The target is a trimeric LpxA-like family protein from Vibrionaceae.

Target sequence: MKSLAIVGAGGHGGVVADIASQSGFKLIDFYDDSKSIGTMVGTWIVKGCVKDLLQQQDNYAGIFVAIGHNEMRSILNEKIDPEKQITLIHPQAVVSTFANIGSGTVVMPGAIINAFAKIENGVIINSAAVIEHDCQVGNYAHVSPGAILAGNVTVGEYSWLGANCSIRQEISVGANAVVGMGAVVVENVKQATTVVGIPAKELSE

Starting nanobody, numbered sequentially along the chain: QLQLVESGGGLVQAGGSMRLSCAASRNILDFVVGWHRQAPGKQRELVAKIRFFVTVYADSVKGRFTISRDNTKNTVYLQMNSLKVEDTAVYYCAAFDIEESEIYWGQGTQVTVSS

Backbone model:
């Protein structure tokens, strides 16, 4: 019987548990610093705080960090046994057999990951996001709901691609970049910049 | 709605130091927060920004200015050392809400560096 611990008992955590229950995990426990032991998430229970889990990782076949904040997700995953870091893919996601997906990543319902895409570790590919052929998505990036990456797009680590944004083919989005909700990106985005609008332009200009 | 209130500006001699503070009316952990400045007759320019543990600085201030934050106080700081007359400007705090794609500005604080 496969057991899973989930860090983060919020809305994202509940969605992750739902996916995991469809992936053969029969025992799912939550750990959260802001919730009392016994707090319910759907049919699942908060068992303790994050420090409790870190002291008993061997009790679980897998551990998943369900924290939306990219940098905090990374920090928590660094404390978790790499062999316990699993990837969860919703049954209604469409993932090419030619795509590669790292550990600690979640792929939400309705997401499409096409041939030769490379998704790294700790990534969130959110509901109905489209990752076209040959894209690369770096560690701990978040591709928000409905975001569309055309072919051969690269996304650097820790970047946030906002809901319903569109990235033109062959564009590079640098590390730690932020693409605003609904933005249409037609030029490369430099690392650590924030772009918004149609066409997307650097914020404060 | 988010309110940003700058403080700490004023007059300082060249070579001196000053710390600006920007107090936010609520939690800004999920924001890209930073400082911009506008010198007389010039366009507003980015000075420094911070998102969690990633910082970016304008070339003109690298090594002299340090941005930091205290999430328990919802406050962002700009430590300005080795000040030059060219640093004279109105300094604005800004916060960009990543999820809502909205930007908020403070009203600005004057920094004047005398020779």
């Amino acid at each position: 019987m496969k057991s899973l611990a989930i860090v983060g008992a919020g809305g994202h955590g509940g969605v992750v548990a739902d996916i995991a229950s469809q992936s053969g995990f029969k025992l799912i426990d939550f750990y959260d610093d802001s919730k009392s032991i016994g707090t319910m998430v759907g049919t699942w229970i908060v068992k303790g705080c994050v420090k409790d889990l870190l002291q008993q990782q061997d009790n679980y076949a897998g551990i998943f960090v369900a924290i939306g904040h990219n940098e905090m997700r990374s920090i928590l995953n660094e404390k978790i046994d790499p062999e316990k870091q699993i990837t969860l893919i919703h049954p209604q996601a469409v993932v090419s057999t030619f795509a590669n997906i790292g550990s600690g990543t979640v792929v939400m319902p309705g997401a499409i990951i096409n041939a030769f895409a490379k998704i790294e570790n700790g990534v969130i590919i959110n509901s109905a996001a489209v990752i076209e052929h040959d894209c690369q998505v770096g560690n701990y990036a978040h591709v928000s709901p409905g975001a569309i990456l055309a072919g051969n797009v690269t996304v650097g680590e820790y970047s946030w691609l906002g809901a319903n944004c569109s990235i033109r083919q062959e564009i590079s989005v640098g590390a730690n970049a932020v693409v605003g909700m609904g933005a249409v990106v037609v030029e490369n985005v430099k690392q650590a910049t924030t772009v918004v609008g149609i066409p997307a332009k650097e914020l404060s200009e | 709605q988010l309110q940003l209130v700058e403080s700490g500006g004023g007059l300082v001699q060249a070579g001196g130091s000053m710390r600006l503070s920007c107090a936010a009316s609520r939690n800004i952990l999920d924001f890209v927060v930073g400082w911009h400045r506008q010198a007389p007759g010039k366009q507003r320019e980015l000075v420094a920004k911070i998102r969690f543990f990633v910082t970016v600085y304008a070339d003109s201030v690298k090594g002299r200015f340090t941005i930091s934050r205290d999430n328990t106080k919802n406050t962002v700081y700009l430590q300005m050392n080795s000040l030059k007359v060219e640093d004279t400007a109105v300094y604005y705090c800004a916060a960009f809400d990543i999820e809502e794609s909205e930007i908020y500005w403070g009203q600005g604080t004057q920094v004047t560096v005398s020779s």

Every structure and outcome below reflects a computed view of the interface, not a laboratory measurement.

## Step 1: D30Y

Is D30Y, in the binder's CDR1, bad news for predicted binding?

Result: No, it is very good news, and the mutation is kept. Aspartate only grazes target H69, whereas tyrosine lies against target G68, H69 and W160 and hydrogen-bonds to the H69 backbone. A large ring with a polar tip seems to suit this aromatic patch. Binder R51 also gains a hydrogen bond to the target's N176 backbone, while binder F53 leaves target I75.

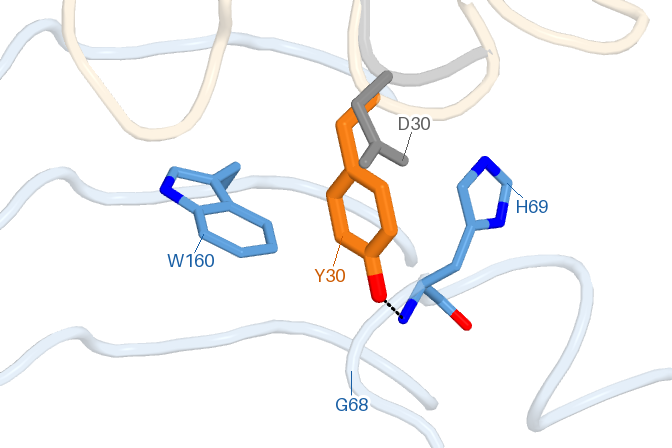
D30Y beside target G68, H69 and W160, with the old side chain gray, the new one orange and target residues blue. Here and below, any dashes link polar atoms that lie close in one sampled model; the description keeps to bonds found in a majority of the models.

## Step 2: F96A

With F96A in CDR3, is predicted binding increased, decreased or unchanged?

Result: Greatly decreased. Phenylalanine covers target T194, V196 and L203, and the alanine variant cannot be placed reliably on the target. A methyl group is probably too small for this largely hydrophobic surface.

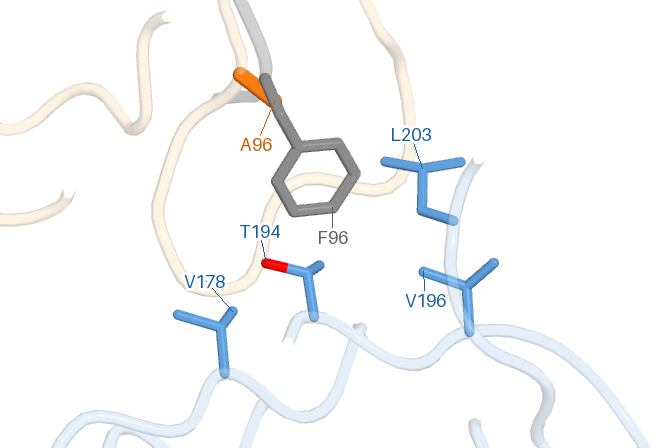
F96A overlaid on the earlier pose, with target V178, T194, V196 and L203.

## Step 3: Y30L/V54T

What is the predicted consequence of Y30L/V54T for target engagement?

Result: Probably much weaker engagement. Leucine still touches target H69 but loses the backbone hydrogen bond and the contacts with G68 and W160. In CDR2, threonine only brushes target N176, where valine sat snugly. Losing the ring is a likely cause, though neither mutation is tested alone.

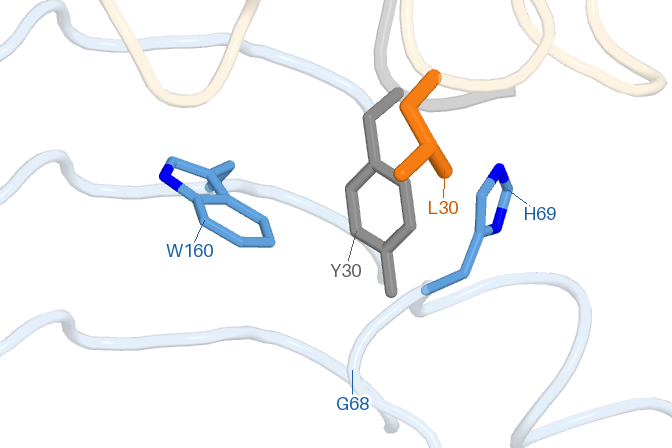
Y30L with target G68, H69 and W160.

## Step 4: Y30G/V54T

Would Y30G/V54T hurt the binder's modelled grip on the target?

Result: Yes, it is predicted to weaken binding sharply. Glycine has no side chain and makes no lasting target contact. Binder T54 now hydrogen-bonds to target N176, and binder R51 to the backbone of target A177, but these gains apparently cannot replace the tyrosine.

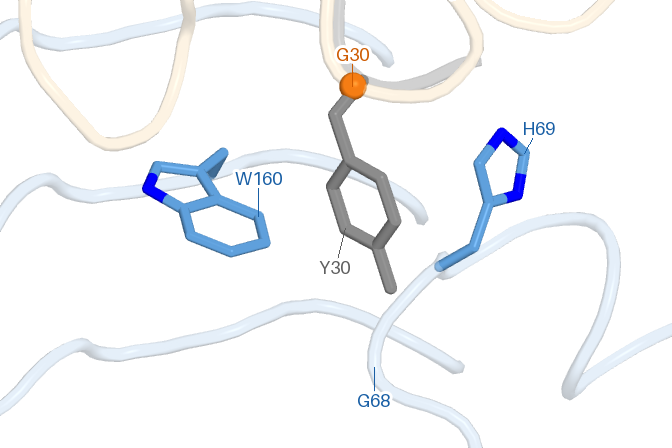
Y30G with target G68, H69 and W160.

## Step 5: L29T/V32N

Is the CDR1 variant L29T/V32N predicted to be a stronger or weaker binder than the best design so far?

Result: A much weaker one. Binder L29 rests on target H69 and hydrogen-bonds to it through its own backbone, while threonine does neither. Binder N32 gains a hydrogen bond to target T194, but binder Y30 loses its bond to target H69 and its contacts with G68 and W160. One or both original residues may help position the tyrosine.

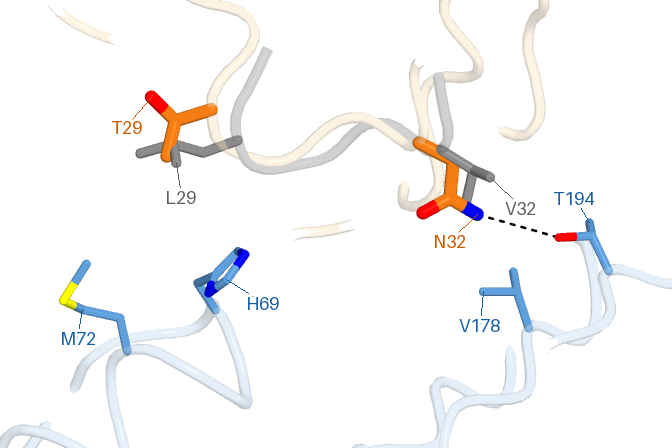
L29T/V32N with target H69, M72, V178 and T194.

## Step 6: Y30L/I98L

Is Y30L/I98L bad news for predicted binding?

Result: Yes, very bad news. In CDR3, L98 keeps isoleucine's contacts with target W160 and V178, and its backbone adds a hydrogen bond to W160. Binder L30 reaches target H69 and W160 but loses G68 and the hydrogen bond to H69, making position 30 the likelier cause.

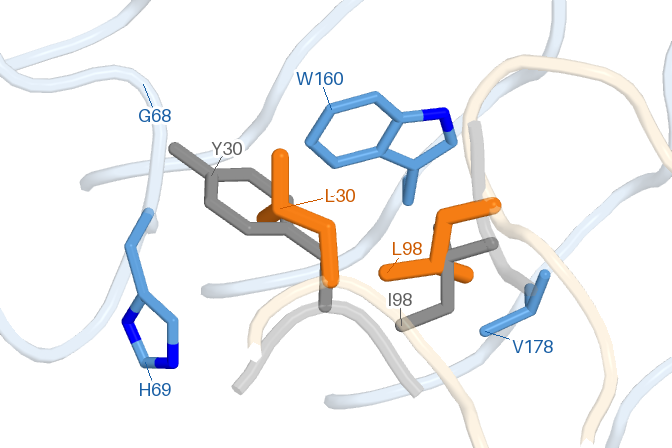
Y30L/I98L with target G68, H69, W160 and V178.

## Step 7: V32N/R51L

Does V32N/R51L leave computed binding increased, decreased or unchanged?

Result: Greatly decreased. Binder position 32 only skims target V178 and T194 either way. In CDR2, R51 lies along target V178 and hydrogen-bonds to the backbones of Y158 and N176. Leucine's side chain cannot form such bonds and touches target A192 instead, which may explain the drop.

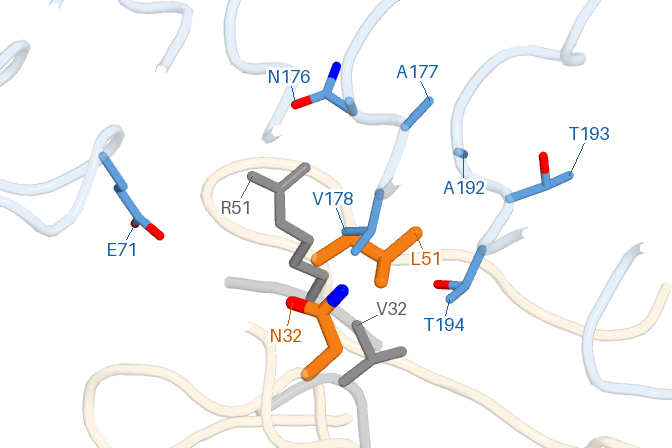
V32N/R51L with target residues including N176, V178, A192 and T194.

## Step 8: F52L/F96Y

What is F52L/F96Y expected to do to target engagement?

Result: Probably weaken it greatly, as no dependable binding arrangement emerges. In CDR2, F52 normally nestles against target H69 and the helical residues E71, M72 and I75. Leucine may underfill that site, or the hydroxyl of binder Y96 may sit poorly near target V196 and L203. The two effects cannot be separated here.

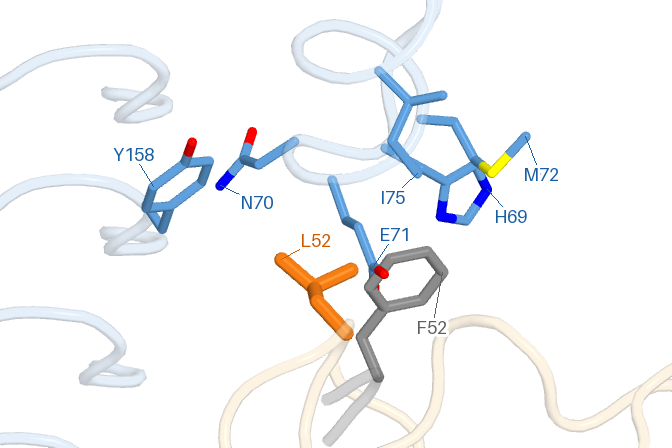
F52L with target residues including H69, E71, M72 and I75.

## Step 9: E99R/E100T

Would E99R/E100T, in CDR3, hurt the binder's predicted grip?

Result: No, it is predicted to improve it, and both mutations are carried forward with D30Y. Binder position 99 still leans on target W160, and position 100 still grazes target M181. The backbone of binder I98 gains a hydrogen bond to W160. Removing two negative charges and adding a positive one may help the loop settle, but neither mutation can take sole credit.

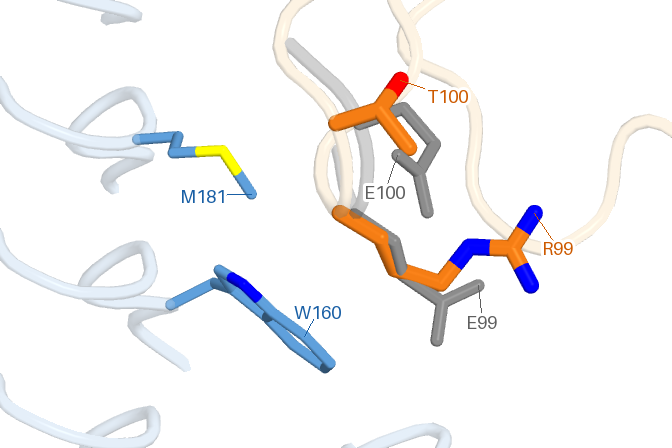
E99R/E100T with target W160 and M181.

## Step 10: Y30A/F96S

Is Y30A/F96S expected to be a stronger or weaker binder than the best design so far?

Result: A far weaker one, with no reliable placement on the target. It removes both the ring facing target G68, H69 and W160 and the ring covering V178, T194, V196 and L203. Such small replacements probably leave both patches bare.

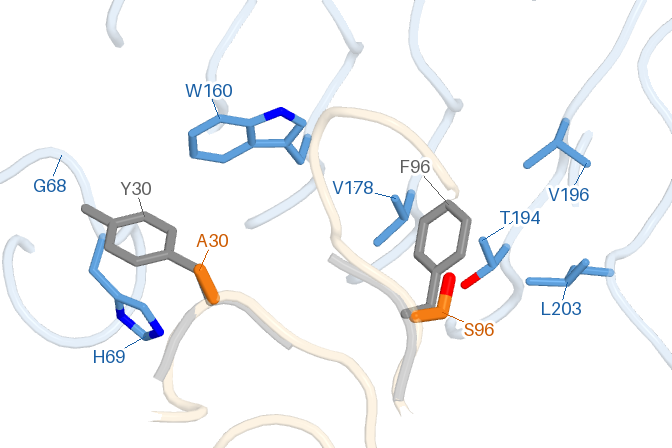
Y30A/F96S overlaid on the earlier pose, with target residues including H69, W160, V196 and L203.

## Step 11: R51F/F52L

Is R51F/F52L bad news for modelled binding?

Result: Yes, very bad news, and the variant's position on the target is uncertain. In the best design so far, binder R51 forms a salt bridge with target E71 as well as bonding to the Y158 and N176 backbones. Phenylalanine can do neither, and F52L also removes the ring against the target helix. Either loss could be responsible.

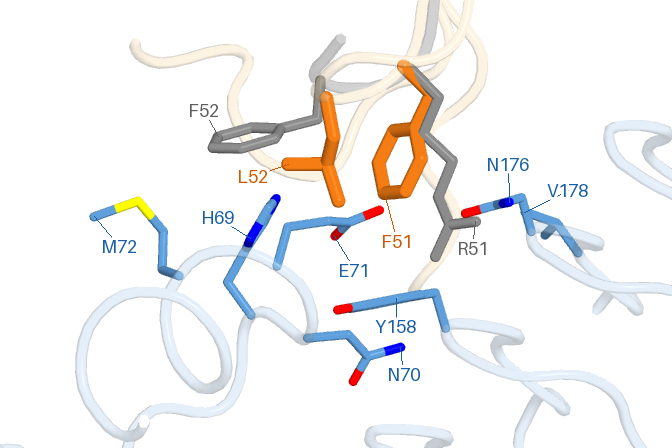
R51F/F52L overlaid on the earlier pose, with target residues including H69, E71, Y158 and N176.

## Step 12: R51W/S101H

With R51W/S101H, is predicted binding increased, decreased or unchanged?

Result: Greatly decreased, with no trustworthy model of the complex. Tryptophan is bulky and lacks the charge that pairs arginine with target E71. In CDR3, histidine may also disrupt the small serine's hydrogen bond to the backbone of target M181.

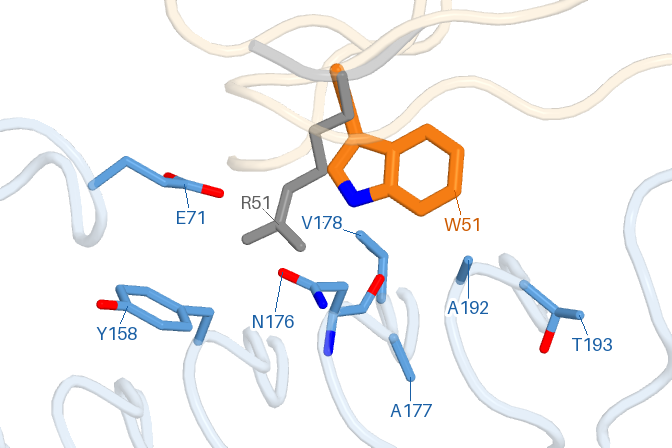
R51W overlaid on the earlier pose, with target residues including E71, Y158, N176 and V178.

## Step 13: E102D

What is the predicted consequence of E102D for target engagement?

Result: Probably little or no change, and the mutation is not kept. Neither side chain holds a contact with the target from this CDR3 position, so shortening it while preserving the charge seems to matter little.

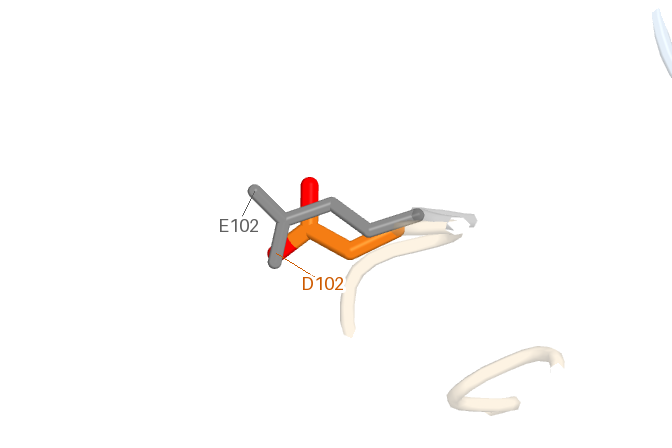
E102D, with no target residue near enough to be drawn.

## Step 14: V54H

Would V54H hurt the binder's modelled grip?

Result: Yes, it is predicted to weaken binding. Histidine keeps valine's contact with target N176 and even adds a hydrogen bond to it, so the contacts do not explain the decline.

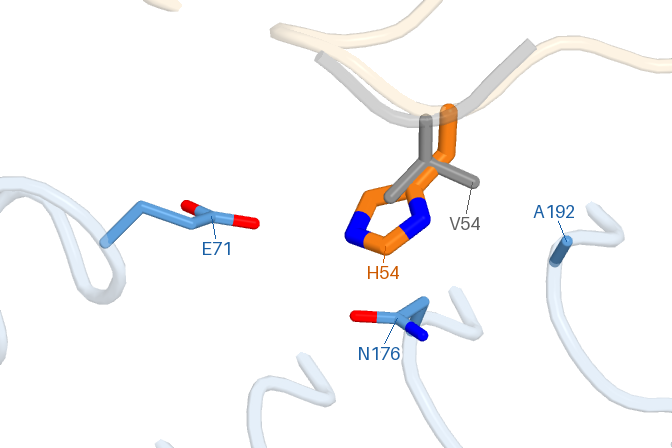
V54H with target E71, N176 and A192.

## Step 15: V32F

Is V32F predicted to give a stronger or weaker binder than the best design so far?

Result: A much weaker one. Valine only skims target V178 and T194. Phenylalanine presses against V178, and binder R51 loses its hydrogen bond to the backbone of target Y158. The ring may crowd the arginine, which also rests on V178.

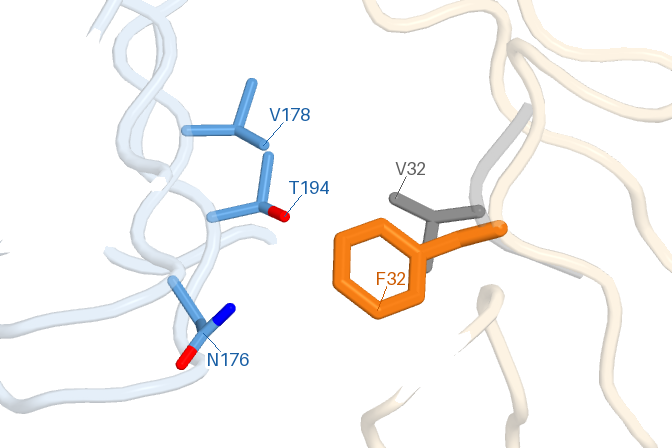
V32F with target N176, V178 and T194.

## Step 16: Y30L/I98L

With E99R/E100T now in place, is Y30L/I98L bad news for predicted binding?

Result: Yes, very bad news again, and this time the binder cannot be placed reliably. Leucine lacks tyrosine's ring and the hydroxyl that can bond to target H69. A changed fit of binder position 98 against target W160 and V178 may contribute.

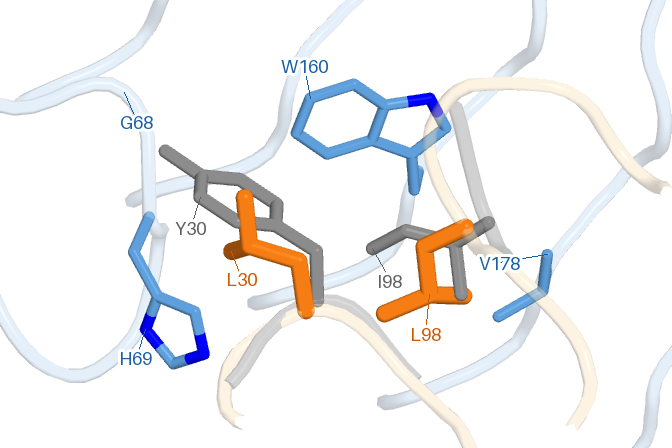
Y30L/I98L overlaid on the earlier pose, with target G68, H69, W160 and V178.

## Step 17: Y30D/I103T

Does Y30D/I103T leave computed binding increased, decreased or unchanged?

Result: Greatly decreased. Aspartate keeps only a glancing contact with target H69, and in CDR3 threonine loosens isoleucine's contact with target L203. Step 1 suggests that losing the tyrosine could account for much of the drop.

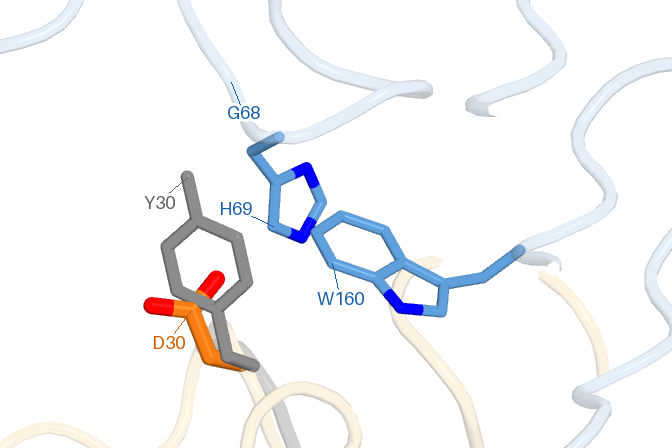
Y30D with target G68, H69 and W160.

## Step 18: F53R/I103L

What is F53R/I103L expected to do to target engagement?

Result: Probably strengthen it, and both mutations are kept. In CDR2, F53 has no persistent target contact, while arginine just reaches target I75. Binder L103 touches target L203 more lightly than isoleucine did. These faint contacts do not explain the gain or show which mutation supplies it.

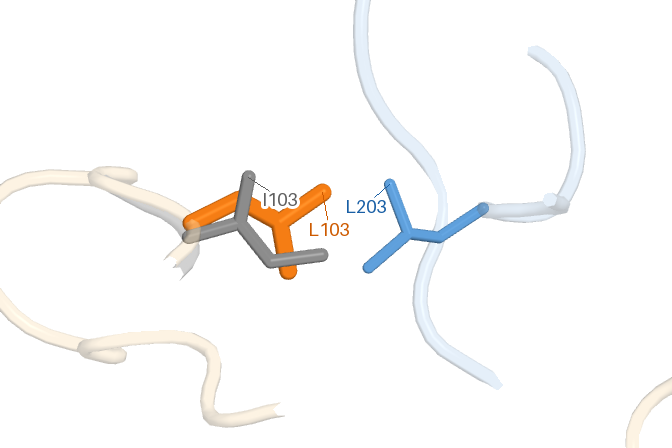
I103L with target L203.

## What the predictions favor

The best design overall carries D30Y/F53R/E99R/E100T/I103L. It has a confidently modelled interface and is predicted to bind far better than the start.

Final sequence: QLQLVESGGGLVQAGGSMRLSCAASRNILYFVVGWHRQAPGKQRELVAKIRFRVTVYADSVKGRFTISRDNTKNTVYLQMNSLKVEDTAVYYCAAFDIRTSELYWGQGTQVTVSS

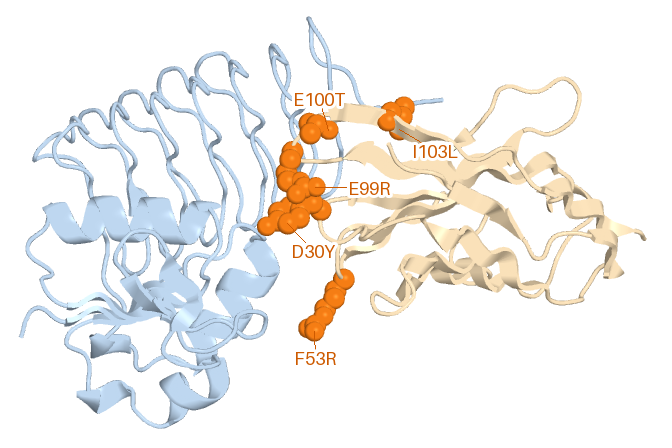
The whole final complex, with the target pale blue, the binder pale orange and side chains that differ from the start as orange spheres.

The predictions most clearly favor two aromatic residues on the binder: tyrosine at 30, against target G68, H69 and W160, and phenylalanine at 96, over target T194, V196 and L203. Paired mutations also suggest keeping binder L29 beside target H69, binder F52 against the target helix, and binder R51 for its hydrogen bonds to the target backbone. In CDR3, hydrophobic I98 meets target W160 and V178, and the binder's small, polar S101 bonds to target M181, though neither is tested alone.

Around this core, the predictions favor the binder pairs R99/T100 and R53/L103, both of which make the net charge more positive. They disfavor small or aliphatic replacements for the binder's key rings, hydrophobic residues at 51, phenylalanine at 32 and histidine at 54. Valine remains the preferred residue at both 32 and 54, even over replacements that add a hydrogen bond.